# A minibinder against flavin-dependent thymidylate synthase

An arginine flanked by leucines and prolines marks this largely helical site on flavin-dependent thymidylate synthase from Thermoprotei. The structures and binding outcomes described here all come from computation, and none from an assay.

Target sequence: MVHLKVKLVAWTSGGLEDPRRLIVLAIKTSAGKIRLKGAEHYIRDYKEEDMERLMVEAYKYPMVLEHVSFTFLIEGISRVTSHQLVRHRLASYTQESQRYSSVDKSFVVPPSVVEKGFEEKYRKFLESAFELYEEMVRAGIPQEDARYIIPQAVETRILMSVNLRELLHIACLRLSPHAQWEIRELVSLMLKEAQSIIPEIPLLLREMCRTEK

Starting binder, 93 residues: RRDDDDDEDDAAFEAFERELRNEDDPARIRRLYRAAIRRARRALARADPGSAKGRLRRYALEYLKEAYEEYLRTGKIDFLSILLAGMLLEYRD

The two are predicted to dock like this:
Amino acid sequence: MVHLKVKLVAWTSGGLEDPRRLIVLAIKTSAGKIRLKGAEHYIRDYKEEDMERLMVEAYKYPMVLEHVSFTFLIEGISRVTSHQLVRHRLASYTQESQRYSSVDKSFVVPPSVVEKGFEEKYRKFLESAFELYEEMVRAGIPQEDARYIIPQAVETRILMSVNLRELLHIACLRLSPHAQWEIRELVSLMLKEAQSIIPEIPLLLREMCRTEK
Amino acid sequence: RRDDDDDEDDAAFEAFERELRNEDDPARIRRLYRAAIRRARRALARADPGSAKGRLRRYALEYLKEAYEEYLRTGKIDFLSILLAGMLLEYRD
Repeated sequence: MVHLKVKLVAWTSGGLEDPRRLIVLAIKTSAGKIRLKGAEHYIRDYKEEDMERLMVEAYKYPMVLEHVSFTFLIEGISRVTSHQLVRHRLASYTQESQRYSSVDKSFVVPPSVVEKGFEEKYRKFLESAFELYEEMVRAGIPQEDARYIIPQAVETRILMSVNLRELLHIACLRLSPHAQWEIRELVSLMLKEAQSIIPEIPLLLREMCRTEK
Repeated sequence: RRDDDDDEDDAAFEAFERELRNEDDPARIRRLYRAAIRRARRALARADPGSAKGRLRRYALEYLKEAYEEYLRTGKIDFLSILLAGMLLEYRD
């Protein structure tokens, strides 16, 4: 059963085909180089190899990474994980409201629950909790009250917008072996989607995690 | 044809990462690292040295070798570097 999906639905591209050129431009602006060669040189004529070298060094100027942002549609994460994710306050979120009609009885089952032989009991209990929720709503209990019974394991959806600097910061925190398995998997998928736009993300992440410690 | 080799390498790396997470035997861990490094070295040789793919694969090989050296010194597996190496190897121009 495949629950977690991450789709990169938008990113900073404006009039630039390659968002890395915006980061190059920001670095060169800070260094006072625009008056010497003009912006068009860095936007259109900068060589791929030179751009890669500059991107690798961009961790030294982390504010320039803020000029590129991504919007992800995230589906199939638990309420546990969504609560951890939204604590990263330098990103923007729109989360699916808790209406039973928007959830097709989909639950996250931790690997440890399966490994210890509890999956059937786990699913049966969650199904009964959801059935009680539905029964209470049909009886006229307001959704804002009935939702108290909704289990943390219920899948949710979030639209998230985050700049590259903050995405890498989140990754440093959530990819550690001590992070919960689900948010670690989520962040890994977000990085892979973003890499299609910024190939140097693994290089930047390696260096930023080292320097932020 | 090269795409097929790259797809096989991606699958092998995913297996390598999965096996490392479940392996306790130091000798088997060392064999897993060495095999992954050999495969990464061959993947690098298939790429044009001047291309983005070639340059990124060079970094991936460096990350794997550094992670292996760290494992030999400390007994700890650097899963971050392994993830990042996999991402670098997976990149397509």

That arginine is the target's R206, which meets binder Y63, E66, S81 and L84. Binder helix 4 lies along a hydrophobic stretch that includes the target's L175, L191 and P202, while helix 3 reaches its L203 and E52. Each step mutates the running best, initially the starting binder, and is compared with it.

## 1. E90R

E90R sharply reduces predicted binding. The glutamate, on helix 4, only grazes the target's K192, and the arginine variant cannot be placed reliably on the target. A positive charge beside that lysine may be unfavorable, or the acid itself may be missed.

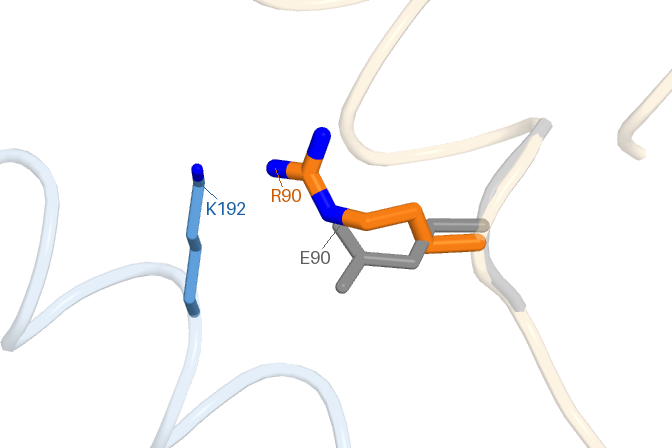
E90R on the earlier design's pose near K192, with the old side chain gray, the new one orange and target residues blue. Dashes in these pictures mark polar contacts in a single prediction; only those that persist from model to model count as bonds in the text.

## 2. E90A

With E90A, predicted affinity decreases greatly. The binder shifts, leaving alanine at the fringe of the target's P177 and R184, and binder L80 loses target C209. Since neutral and positive replacements both cost so much, the glutamate probably contributes more than its faint contact suggests.

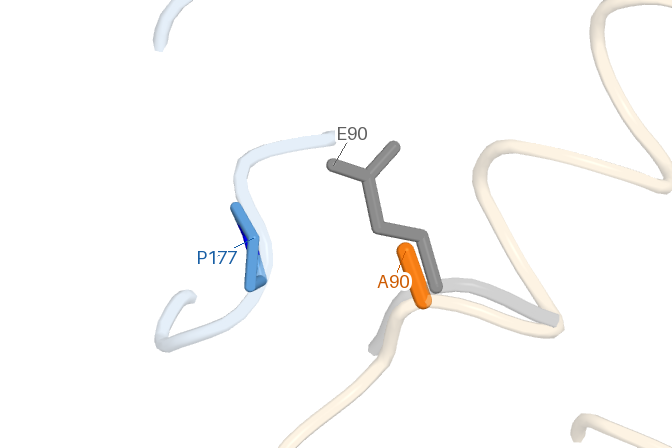
E90A near target P177, with the old binder overlaid on the variant's pose.

## 3. Y91W

Y91W has a strongly negative predicted effect. The tyrosine, in the loop after helix 4, rests against the target's P199, a common pairing of aromatic ring and proline. Tryptophan yields no dependable model of the complex, perhaps because it differs in shape and lacks the hydroxyl.

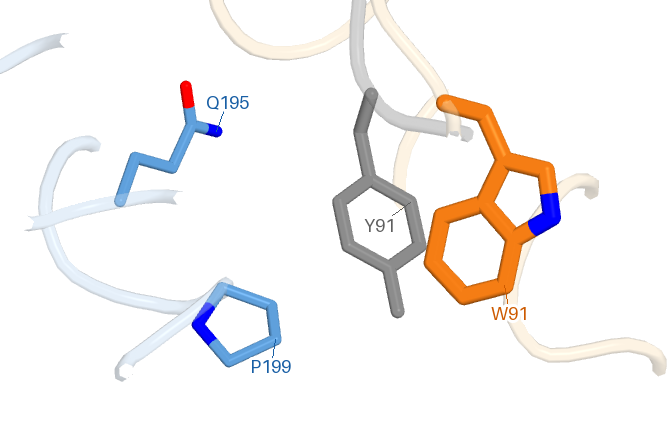
Y91W on the earlier design's pose, beside target Q195 and P199.

## 4. Y63M

Y63M is predicted to weaken binding severely. On helix 3, the tyrosine lies against the target's L203 and R206, whereas the methionine variant has no clear placement. A flat ring can cover both a leucine and an arginine, which a flexible chain may do less well.

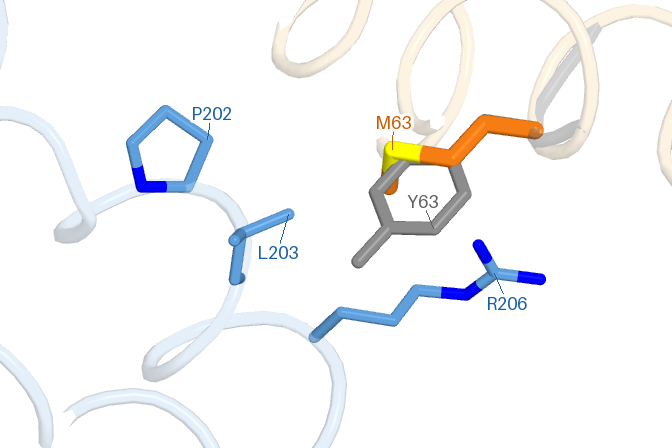
Y63M on the earlier design's pose, with target P202, L203 and R206.

## 5. L80I

Predicted affinity decreases with L80I. This helix 4 leucine contacts the target's L175 and C209, but isoleucine ends up against L191, K192 and P202 in another binding arrangement. The two side chains are the same size, so branching next to the backbone may be what spoils the original fit.

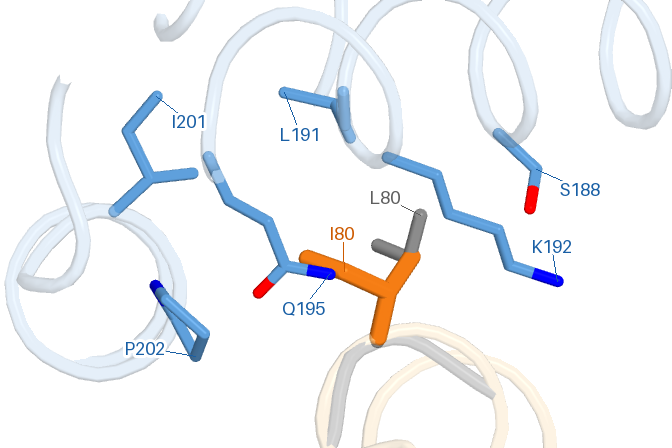
L80I among target L191, K192 and P202, with the old binder overlaid on the variant's pose.

## 6. M87F

M87F greatly reduces predicted binding. The helix 4 methionine nestles among the target's L191, K192, Q195 and P202, with a backbone hydrogen bond to Q195. With phenylalanine the binder docks differently, and the ring meets L175 instead. The original niche seems to need a long, pliable side chain.

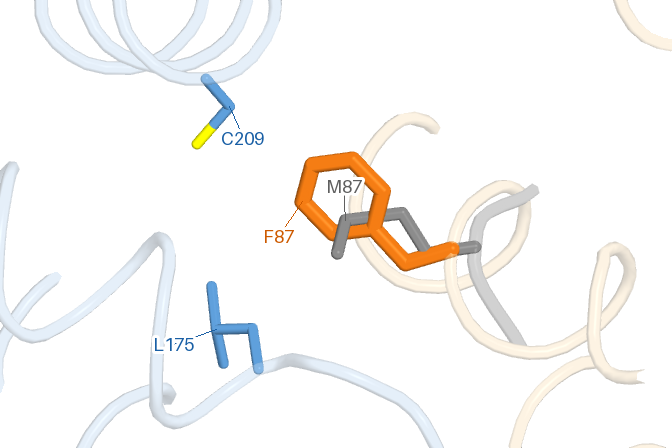
M87F near target L175 and C209, with the old binder overlaid on the variant's pose.

## 7. R55A

The predicted effect of R55A is negative. The helix 3 arginine forms a salt bridge with the target's E52, while alanine keeps no lasting contact. Losing a positive charge at this acidic patch is the likely cause.

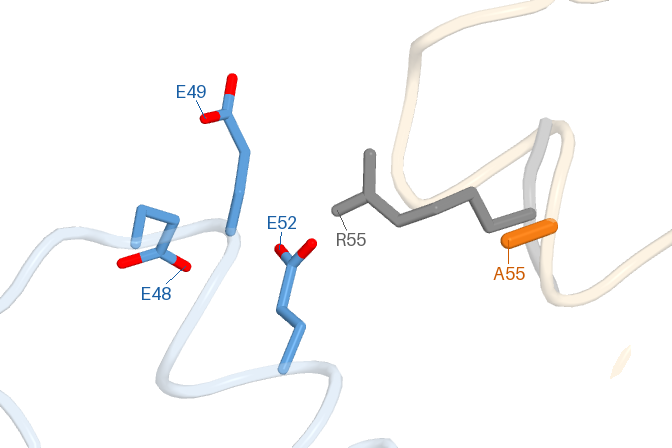
R55A facing target E48, E49 and E52.

## 8. L56V

L56V brings a large decrease in predicted affinity. The helix 3 leucine only skims the target's E52, P199 and L203. With valine the binder settles elsewhere, putting this residue against P177. A shorter side chain presumably cannot reach the original surface.

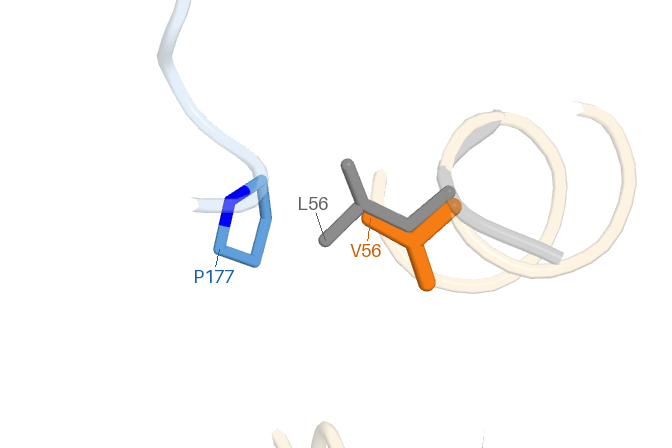
L56V beside target P177, with the old binder overlaid on the variant's pose.

## 9. Y91F

Y91F is predicted to weaken binding greatly. Phenylalanine keeps the ring that tyrosine lays against the target's P199, yet the variant's position on the target is uncertain. Together with Y91W, this suggests a role for the hydroxyl, although the contacts do not reveal one.

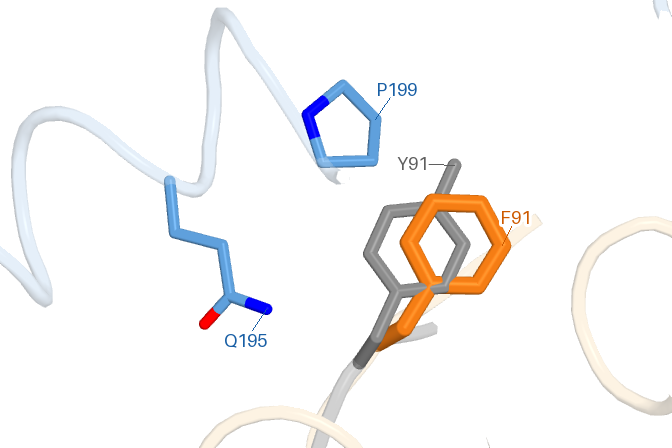
Y91F on the earlier design's pose, beside target Q195 and P199.

## 10. L56F

Predicted binding is improved by L56F. Where leucine made only glancing contact, phenylalanine sits firmly against the target's P199, E200 and L203. The larger ring probably fills spare room, consistent with the loss seen for the smaller valine. This variant becomes the running best.

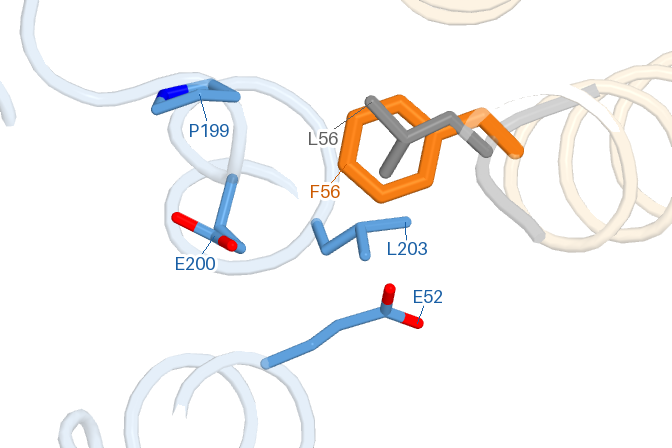
L56F with target E52, P199, E200 and L203.

## 11. N22K

N22K leaves predicted binding essentially unchanged. Neither asparagine nor lysine at this helix 1 position has a stable contact with the target, so the new charge apparently finds no partner. The running best keeps N22.

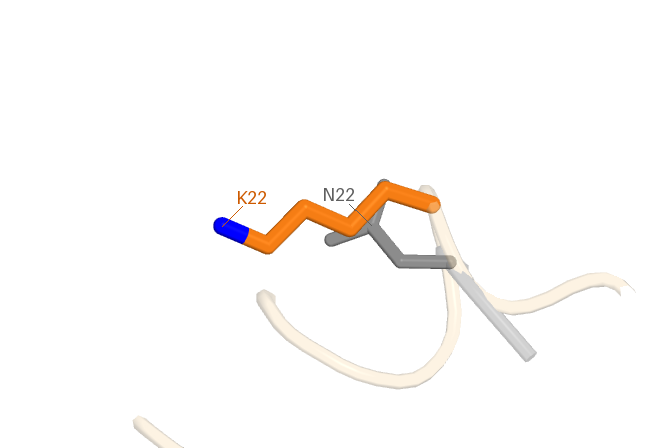
N22K, with no target residue near enough to be drawn.

## 12. L84A

Predicted affinity increases with L84A. The helix 4 leucine contacts the target's P202, L205 and R206, and alanine retains only P202. However, binder L80 now reaches L205 and binder S81 leans against R206, although F56 loses target L203. Removing bulk may let the helix seat more closely, with neighbors taking over the vacated surface. L84A joins L56F in the running best.

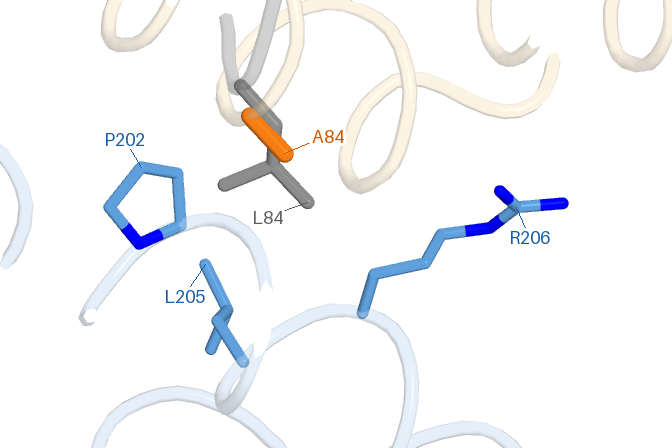
L84A facing target P202, L205 and R206.

## 13. A52K

A52K is predicted to strengthen binding. The binder's alanine, on helix 3, hardly reaches the target's E52. Lysine forms salt bridges with target E48, E52 and E200, and lies along E48 and P199. Binder R55 also gains target E49, and F56 regains L203. Pairing with the acidic cluster apparently outweighs any repulsion from the target's nearby R20. The running best is now A52K/L56F/L84A.

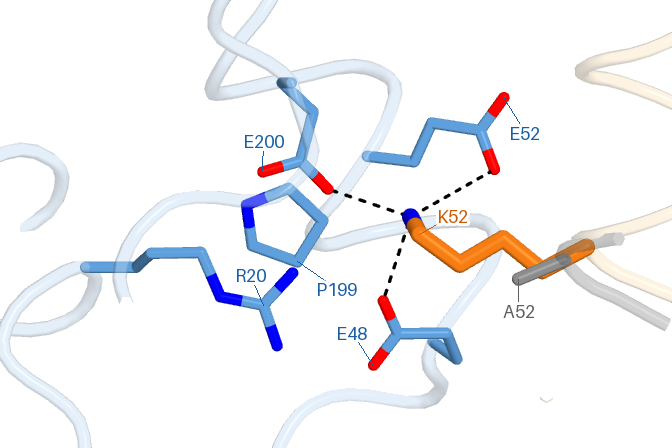
A52K among target R20, E48, E52, P199 and E200.

## 14. E66D

The predicted effect of E66D is roughly neutral. Both acids form a salt bridge from helix 3 to the target's R206, whose long side chain can probably accommodate the shorter partner. E66 stays in the running best.

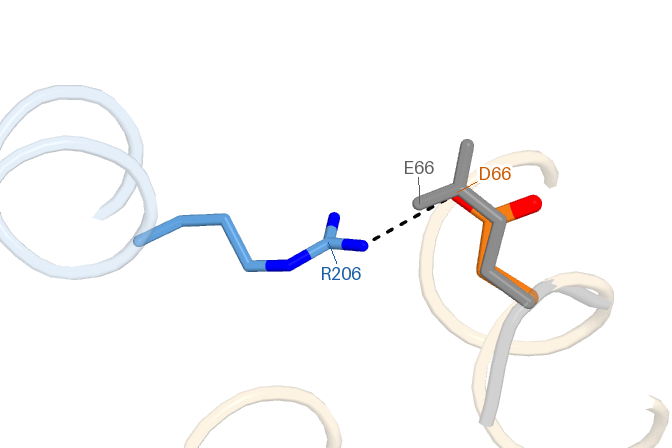
E66D beside target R206.

## 15. L88R

Predicted binding is heavily reduced by L88R. The helix 4 leucine covers the target's P202 and L203, while the arginine variant gives no trustworthy complex. Burying a charge against this nonpolar surface is likely to be costly.

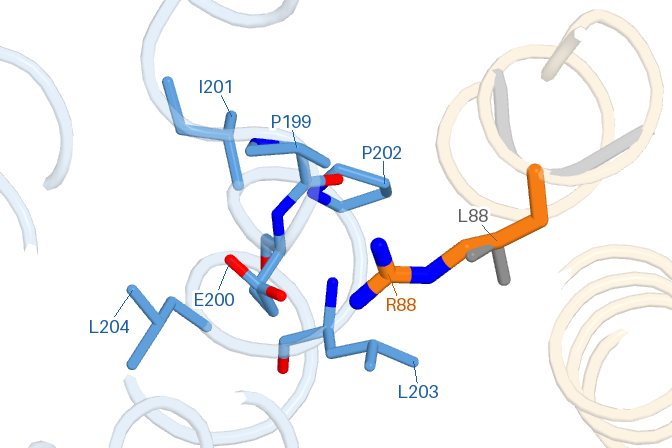
L88R on the earlier design's pose, with target residues P199 through L204.

## 16. M87P

With M87P, predicted affinity decreases steeply. Proline still touches the target's Q195 and P202, but gives up L191, K192 and the backbone hydrogen bond. Binder F79 and A84 pick up target P177 and R206, respectively, while binder R21, K52 and R55 each lose some contact. Like M87F, this points to a need for methionine's flexible reach, and proline may also distort helix 4.

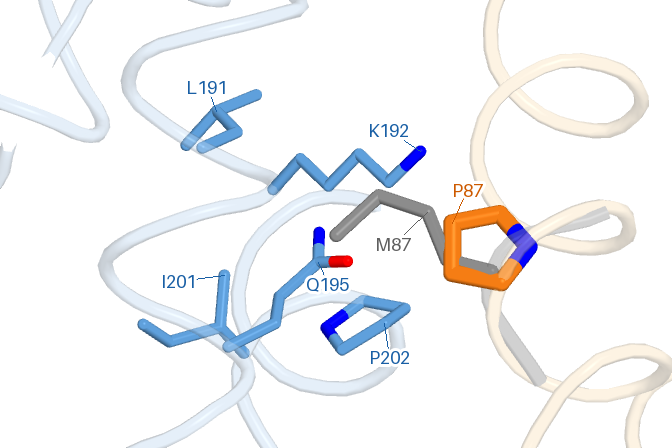
M87P with target L191, K192, Q195 and P202.

## 17. L83I

L83I makes little difference to predicted binding. On helix 4, isoleucine keeps leucine's contact with the target's L175 but drops S188. Binder E90 gains a salt bridge to target K192, while binder M87 loses K192 and R55 loses target E49. These changes may cancel out, and the running best keeps L83.

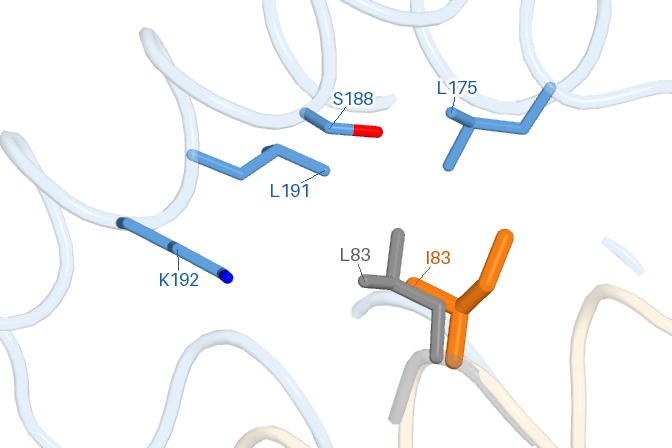
L83I with target L175, S188, L191 and K192.

## The best design

The overall best is A52K/L56F/L84A. Its predicted binding is much better than that of the starting binder, and its interface is modelled with confidence.

Final sequence: RRDDDDDEDDAAFEAFERELRNEDDPARIRRLYRAAIRRARRALARADPGSKKGRFRRYALEYLKEAYEEYLRTGKIDFLSILAAGMLLEYRD

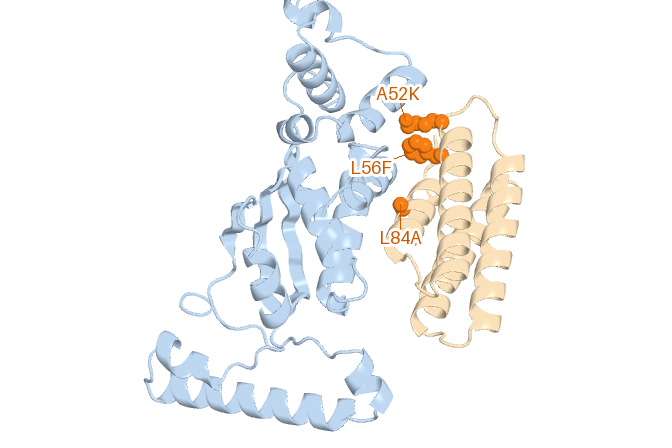
The final complex, with the target pale blue, the binder pale orange and the side chains that differ from the start as orange spheres.

## What this target wants from a binder

The predictions favor a hydrophobic core with closely matched shapes. On binder helix 4, this means leucine at 80 against the target's L175, L205 and C209, methionine at 87 between its L191 and P202, and leucine at 88 over its P202 and L203. A small alanine is preferred to leucine at binder position 84, while 83 accepts leucine or isoleucine. Aromatic binder residues cover the adjoining surface: F56 and Y91 at the target's P199, and Y63 at its L203 and R206.

Around this core, the predictions favor complementary charges. Binder K52 and R55 face the target's cluster of glutamates, either acid at 66 pairs with its R206, and E90 is best kept near its K192.

They disfavor shrinking the binder's side chains at 55 or 56, isoleucine at 80, phenylalanine or proline at 87, and arginine at 88. They also argue against replacing Y63 with methionine or exchanging Y91 for phenylalanine or tryptophan.